# Side-chain swaps in a nanobody against a minor capsid protein

The binder covers a patch of helix and adjoining loop on a minor capsid protein from Pseudomonadota, a surface that mixes small, charged and hydrophobic side chains. All structures and binding effects described here are computed, and none is measured.

Target sequence: MDLKPLIDKLAADGFGTFGADLFIFQMPPSPRQAILLRERLQGTPINHELPGYYRTIFQMVVRHASYLDGMALAKQVSAALEVNQEGTVIGPLTFNFIRPQTEPVGFPVSEGNLIEFSVFFDVCFTV

Starting nanobody (VHH) sequence: QVQLQESGGGLVQPGGSLRLSCAASGSDINIRVVGWYRQVPGKERELVATINKYGYEKFADSARGRFTISRGNAKNTVYLQMNNLKPEDTAVYYCWSKSSGYNLEETWGQGTQVTVSS

A model of the two together, with the target as the first chain:
Amino acid sequence: MDLKPLIDKLAADGFGTFGADLFIFQMPPSPRQAILLRERLQGTPINHELPGYYRTIFQMVVRHASYLDGMALAKQVSAALEVNQEGTVIGPLTFNFIRPQTEPVGFPVSEGNLIEFSVFFDVCFTV
Amino acid sequence: QVQLQESGGGLVQPGGSLRLSCAASGSDINIRVVGWYRQVPGKERELVATINKYGYEKFADSARGRFTISRGNAKNTVYLQMNNLKPEDTAVYYCWSKSSGYNLEETWGQGTQVTVSS
């Protein structure tokens, strides 16, 4: 799945700038506050009988030094990514849905006293 | 067709406080990205603070810890509370807004002067 359209939406929504505090695939050690989108290891399945129709999962990660502020940011980003209306256009993609699987889950990262908050999303889109 | 009108600028001594207001018309600021930029003569406008429709606040490093941004629910107004003001905060402060999402529609106010001087 091309995650750039979703990153561009987050930037347009005022969450940051791609390459500075919004990232795809991996994020650098800095800045301490960052938002990352990445695919699961298995990627986006291709159905050769339904070209242009995709169903997959992606992960959102928020890195933050504060548990309370990081949890709030993760909830805000999750709400911004959610699509409940079929036919929602984001860049070149048309989404049938984007649904968080859970509320954000925080994991302490030992380096730098940071916390990562994770949400996995079920997604269905067409090209 | 969003219109932005700033108020609350003026002269203040170093260490003082000032509250800027930006009244909006033509659209609900709660569905937009709204905030404040400032400009010192001879320099480009720089971000001071923004708040998005989800409530996420972003601050320039120079503003962090001294300035607060908020929205007035009933008045379609965004506020910048500026505390512990320094001479370097002297600038014209502009209210700014853009649509959320893919439309790159943005609107500027006319600006209000903030002067921090003894």
């Amino acid at each position: 799945m091309d995650l750039k359209p979703l990153i561009d939406k987050l930037a347009a929504d005022g969450f940051g700038t791609f390459g500075a505090d919004l990232f795809i695939f991996q994020m650098p050690p800095s800045p301490r506050q960052a938002i990352l989108l990445r695919e699961r290891l298995q990627g986006t399945p291709i159905n050769h009988e339904l070209p242009g129709y995709y169903r997959t999962i992606f992960q959102m990660v928020v890195r933050h030094a504060s548990y309370l502020d990081g949890m709030a940011l993760a909830k805000q980003v999750s709400a911004a990514l959610e699509v409940n209306q079929e036919g929602t256009v984001i860049g070149p993609l048309t989404f049938n849905f984007i649904r968080p699987q859970t509320e954000p889950v925080g994991f302490p990262v030992s380096e730098g006293n940071l916390i990562e908050f994770s949400v996995f999303f079920d997604v269905c889109f067409t090209v | 067709q969003v219109q932005l009108q700033e108020s609350g600028g003026g002269l203040v001594q170093p260490g003082g406080s000032l509250r800027l207001s930006c009244a909006a018309s033509g659209s609900d600021i709660n569905i937009r990205v709204v905030g404040w930029y400032r400009q010192v003569p001879g320099k480009e406008r720089e971000l001071v603070a923004t708040i998005n429709k989800y409530g996420y606040e972003k601050f320039a490093d120079s503003a962090r810890g001294r300035f607060t941004i908020s929205r007035g629910n009933a008045k379609n107004t965004v506020y910048l509370q500026m505390n512990n003001l320094k001479p370097e905060d002297t600038a014209v402060y502009y209210c700014w807004s853009k649509s959320s999402g893919y439309n790159l529609e943005e609107t500027w106010g006319q600006g209000t002067q903030v002067t921090v001087s003894s």

Numbering runs sequentially along each chain and follows no antibody scheme. Each mutant is built on, and compared with, the best design so far, called the incumbent.

## CDR2 and the surface around Asp13 and Phe15

The first mutant carries Asn52→Gly in CDR2, where the asparagine hydrogen-bonds to the backbone of target Asp13 and rests against Phe15. The predicted binding verdict is strongly unfavorable. The mutant cannot be placed reliably on the target, probably because glycine has no side chain to supply either interaction.

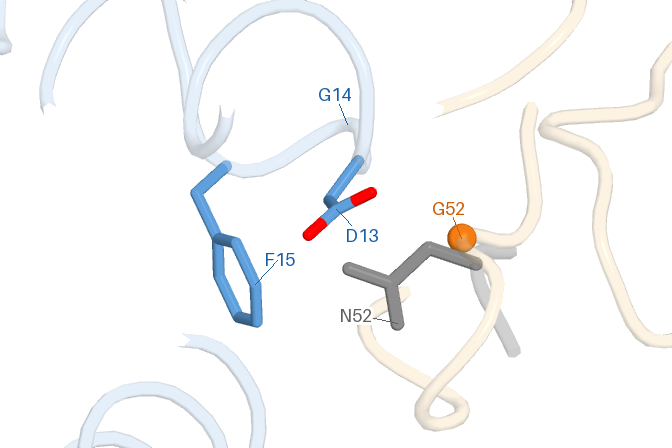
Asn52→Gly beside target Asp13, Gly14 and Phe15, with the old side chain in gray, the new one in orange and target residues in blue. Here and below, any dashes link polar atoms that lie close in one sampled model; a bond that most other predictions lack is treated as absent in the text.

Val33→Asp/Asn52→Asp/Tyr102→Phe alters all three CDRs. Val33 and Asn52 both contact target Asp13, while Tyr102 lies against target Ile90. With these swaps, the binder likely ranks far below the incumbent. No dependable binding geometry emerges. Placing two carboxylates near Asp13 could cause repulsion, although no single swap can be blamed.

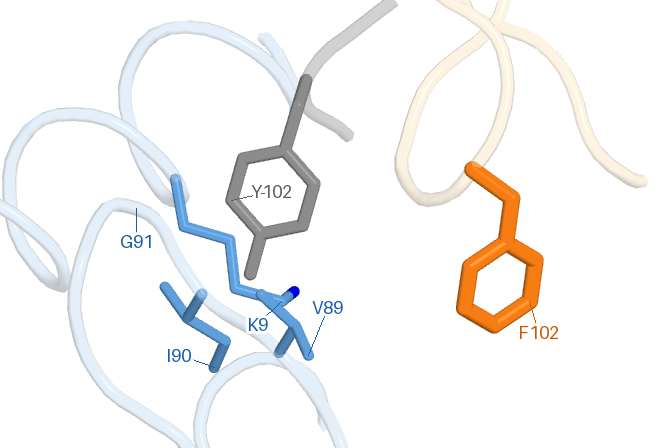
Tyr102→Phe near target Lys9, Val89, Ile90 and Gly91, with the mutant laid onto the earlier design's pose.

Gly55→Leu adds bulk to a CDR2 position that only grazes target Gln76. It seems that this swap is of little consequence for predicted binding. The Leu55 backbone hydrogen-bonds to Gln76, but binder Tyr54 loses its contacts with that residue, and binder Gly101 loses its backbone hydrogen bond to target Asp13. Gains and losses may cancel, and the starting design remains the incumbent.

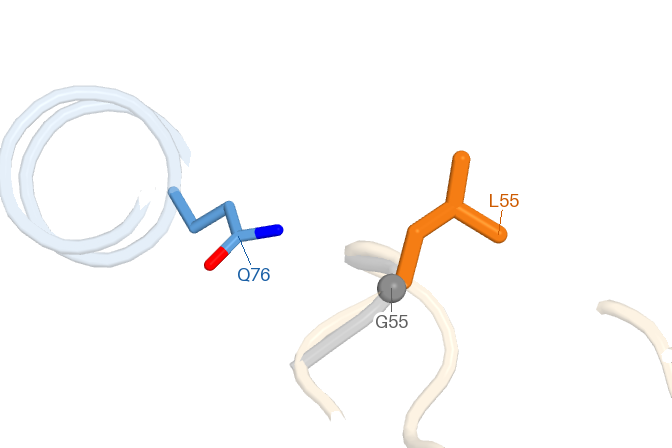
Gly55→Leu next to target Gln76.

Tyr56→Leu replaces a ring that lies against target Phe15 and Leu73 and hydrogen-bonds to target Gln33. Relative to the incumbent, the swap is predicted to strongly disfavor complex formation. The mutant's position on the target is uncertain. Leucine is hydrophobic too, but lacks the flat face and polar tip that presumably suit this site.

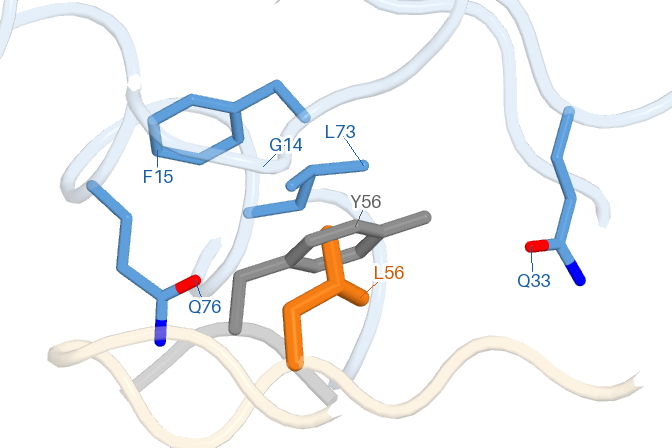
Tyr56→Leu among target Gly14, Phe15, Gln33, Leu73 and Gln76.

Tyr56→Asp/Lys98→Phe/Tyr102→Glu changes the same tyrosine and two CDR3 residues. Lys98 touches target Ala12 and hydrogen-bonds to its backbone, and Tyr102 meets target Ile90. Following these swaps, the binder is expected to bind much more weakly. No credible complex forms in the model. Two aromatic contacts give way to acids and a hydrogen-bond donor disappears, so several causes are plausible.

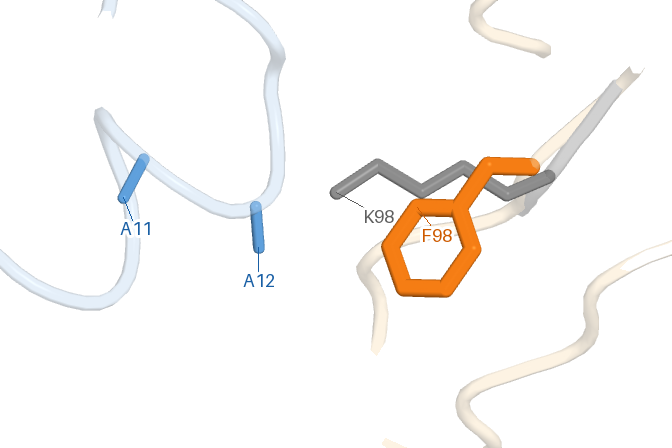
Lys98→Phe by target Ala11 and Ala12, with the mutant laid onto the earlier design's pose.

Tyr54→Arg exchanges a CDR2 residue that spans target Asp13, Phe15, Gln76, Ala79 and Ala80, with a backbone hydrogen bond to Gln76. Predicted binding is sharply down against the incumbent, and the mutant finds no well-defined placement. Arginine could in principle pair with Asp13, but a flexible, charged chain probably cannot cover the phenylalanine and alanines as a ring does.

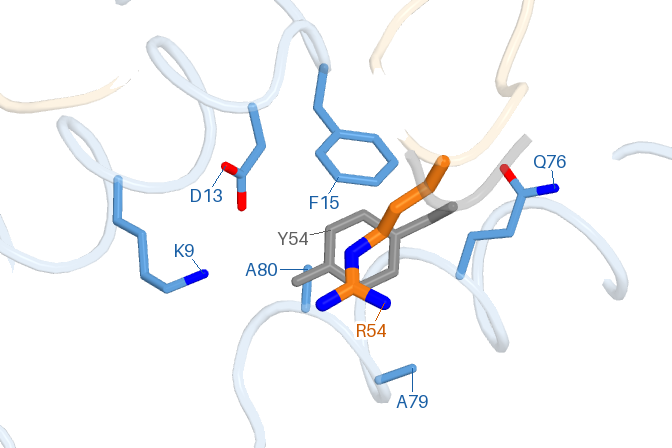
Tyr54→Arg amid target Lys9, Asp13, Phe15, Gln76, Ala79 and Ala80.

## CDR1 and CDR3 at the helix bearing Ala12

Val33→Ile/Gly101→Arg/Tyr102→Leu again involves the valine on target Asp13 and the tyrosine on target Ile90, along with a glycine whose backbone hydrogen-bonds to Asp13. For this combination, the predicted binding verdict is favorable, and the mutant becomes the incumbent. Ile33 reaches target Gly14 as well as Asp13. Neither Arg101 nor Leu102 holds a consistent contact, and binder Lys98 loses its hydrogen bond to target Ala12. The larger isoleucine may fit better, but the contacts do not clearly explain the gain, and credit belongs to the set.

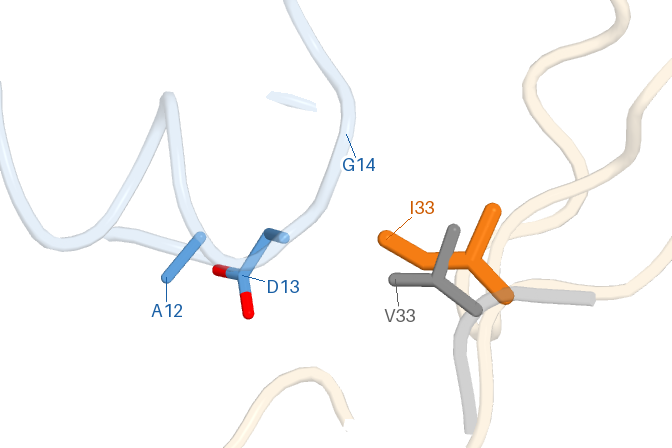
Val33→Ile against target Ala12, Asp13 and Gly14.

Lys98→Arg changes a CDR3 residue that now has no lasting contact with the target. With this swap, the binder likely ranks above the incumbent, which it replaces. Arg98 hydrogen-bonds to the backbone of target Ala11 and Ala12, and binder Leu102 settles against target Asp8. The longer reach and multiple donors of arginine probably suit the carbonyls exposed near the end of this helix.

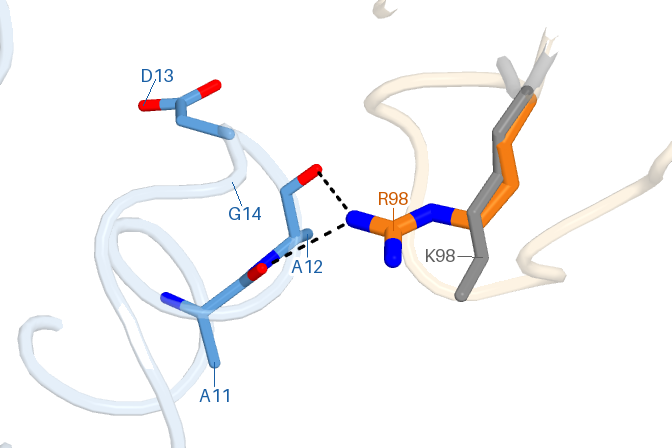
Lys98→Arg near target Ala11, Ala12, Asp13 and Gly14.

## The CDR2 tyrosines and nearby loop positions

Tyr54→Leu removes a ring that, in the current incumbent, hydrogen-bonds to target Lys9 and still covers Asp13, Phe15, Gln76, Ala79 and Ala80. This swap appears highly unfavorable to predicted binding. The model yields no trustworthy arrangement of the two proteins. Since an uncharged replacement fares poorly as arginine did, loss of the broad ring is the likely common cause.

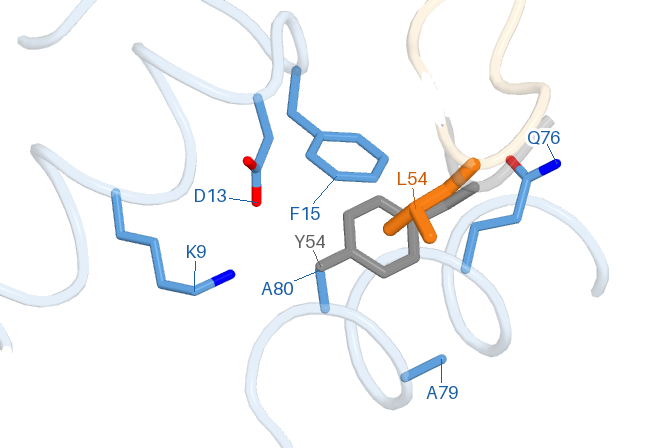
Tyr54→Leu amid target Lys9, Asp13, Phe15, Gln76, Ala79 and Ala80.

Tyr56→Leu returns on this newer background, where the tyrosine still contacts target Phe15, Leu73 and Gln33. Relative to the incumbent, the swap seems to disfavor complex formation in the model, though less severely than before. Leu56 retains the contacts with Phe15 and Leu73 but loses the hydrogen bond to Gln33. The swaps carried forward may help hold the complex together without making up for the tyrosine.

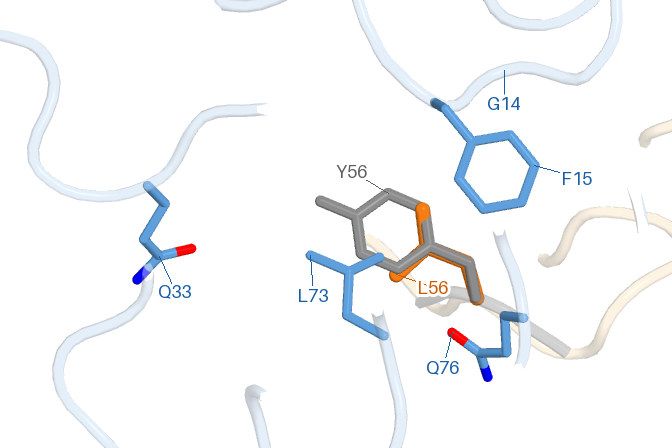
Tyr56→Leu on the newer background, among target Gly14, Phe15, Gln33, Leu73 and Gln76.

Ile33→Arg/Tyr54→Ile/Ser100→His replaces the isoleucine on target Asp13, the tyrosine between Asp13 and Ala80, and a CDR3 serine that just brushes target Ala12 and Asp13. Following these swaps, the binder is predicted to bind far more weakly. Its orientation on the target is unresolved. Losing Tyr54 could suffice, so the mutant says little about Arg33 or His100.

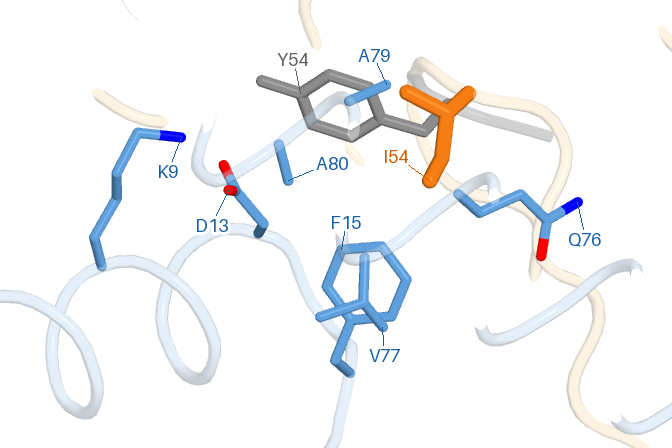
Tyr54→Ile near target Lys9, Asp13, Phe15, Gln76, Val77, Ala79 and Ala80, with the mutant laid onto the earlier design's pose.

Ile29→Leu alters a CDR1 residue with no persistent target contact. Predicted binding is about flat against the incumbent, which stays in place. Leu29 does not engage the target either, as fits a conservative change outside the interface.

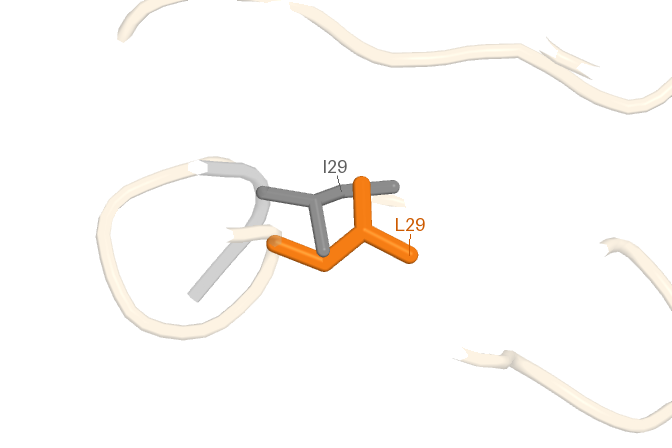
Ile29→Leu, with no target residue close enough to be drawn.

Tyr56→Lys puts a long, charged side chain where the ring meets target Phe15, Leu73 and Gln33. Here the computed binding verdict is strongly unfavorable. Lys56 still lies along Phe15 and Leu73 but, despite its amine, makes no hydrogen bond to Gln33. As with leucine, touching the same residues seems insufficient, and a charge beside hydrophobic side chains may add a further cost.

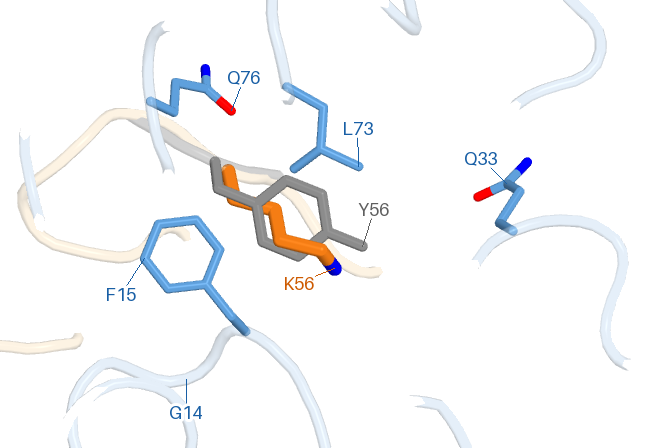
Tyr56→Lys among target Gly14, Phe15, Gln33, Leu73 and Gln76.

Tyr54→Val shortens the side chain that bonds to target Lys9 and bridges Asp13, Phe15, Gln76, Ala79 and Ala80. With valine, the nanobody likely ranks far below the incumbent as a binder. No convincing binding mode is found. Valine is probably too small to span this surface and, like the other replacements, offers no aromatic face.

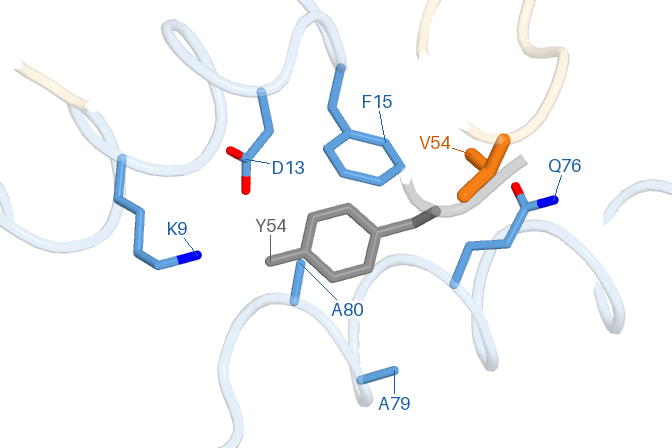
Tyr54→Val amid target Lys9, Asp13, Phe15, Gln76, Ala79 and Ala80.

## CDR3 over Ala12

Leu104→Ala trims a CDR3 side chain that rests on target Ala12. It seems that this swap is favorable to predicted binding, and the mutant becomes the incumbent. Ala104 has no regular target contact, but binder Leu102 now reaches Ala12, while binder Arg98 gives up its hydrogen bond to target Ala11. Removing bulk may let the loop seat Leu102 more comfortably against the helix.

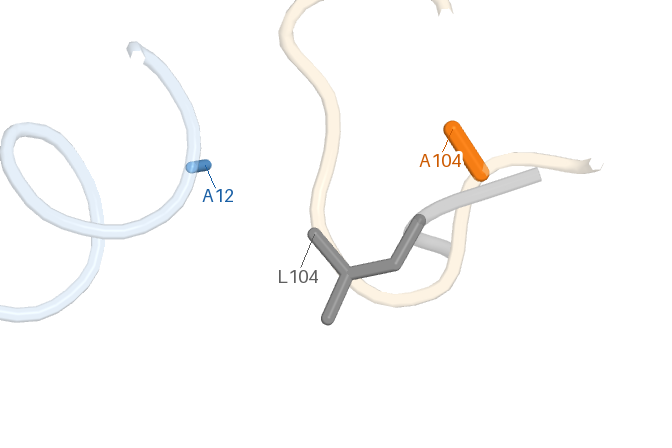
Leu104→Ala beside target Ala12.

## The assembled interface

The best design overall carries Val33→Ile/Lys98→Arg/Gly101→Arg/Tyr102→Leu/Leu104→Ala. It is predicted to bind far better than the starting nanobody, and its interface is modelled with confidence.

Final sequence: QVQLQESGGGLVQPGGSLRLSCAASGSDINIRIVGWYRQVPGKERELVATINKYGYEKFADSARGRFTISRGNAKNTVYLQMNNLKPEDTAVYYCWSRSSRLNAEETWGQGTQVTVSS

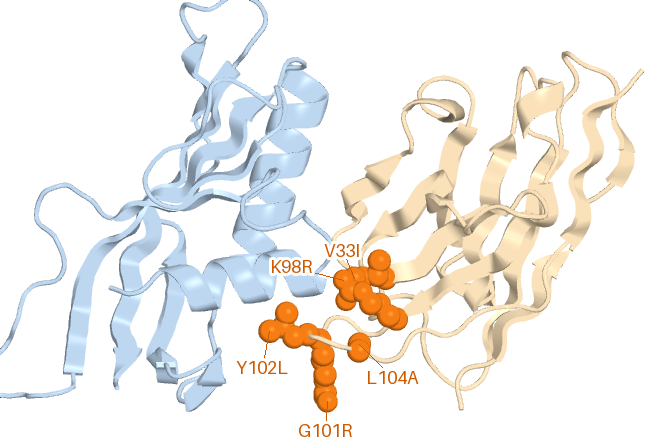
The whole final complex, with the target in pale blue, the binder in pale orange and side chains that differ from the start as orange spheres.

The predictions favor a binder that keeps its CDR2 anchors. Asn52 supplies a hydrogen bond to the backbone of target Asp13. Tyr54 lays a broad ring across target Asp13, Phe15, Gln76, Ala79 and Ala80, while the backbone of neighboring Gly55 bonds to Gln76. Tyr56 combines a ring against target Phe15 and Leu73 with a hydrogen bond to target Gln33.

Around this core, the predictions favor arginine at binder position 98 for the backbone of target Ala12, and a small residue at 104. Ile33 on target Asp13 and Leu102 on target Asp8 and Ala12 complete the interface, although both arrive together with Arg101 and neither is tested alone. The swaps to avoid are those that strip the side chain from position 52 or replace either CDR2 tyrosine with an aliphatic or charged residue. Acids facing target Asp13 are also suspect, though that evidence comes only from a combined mutant.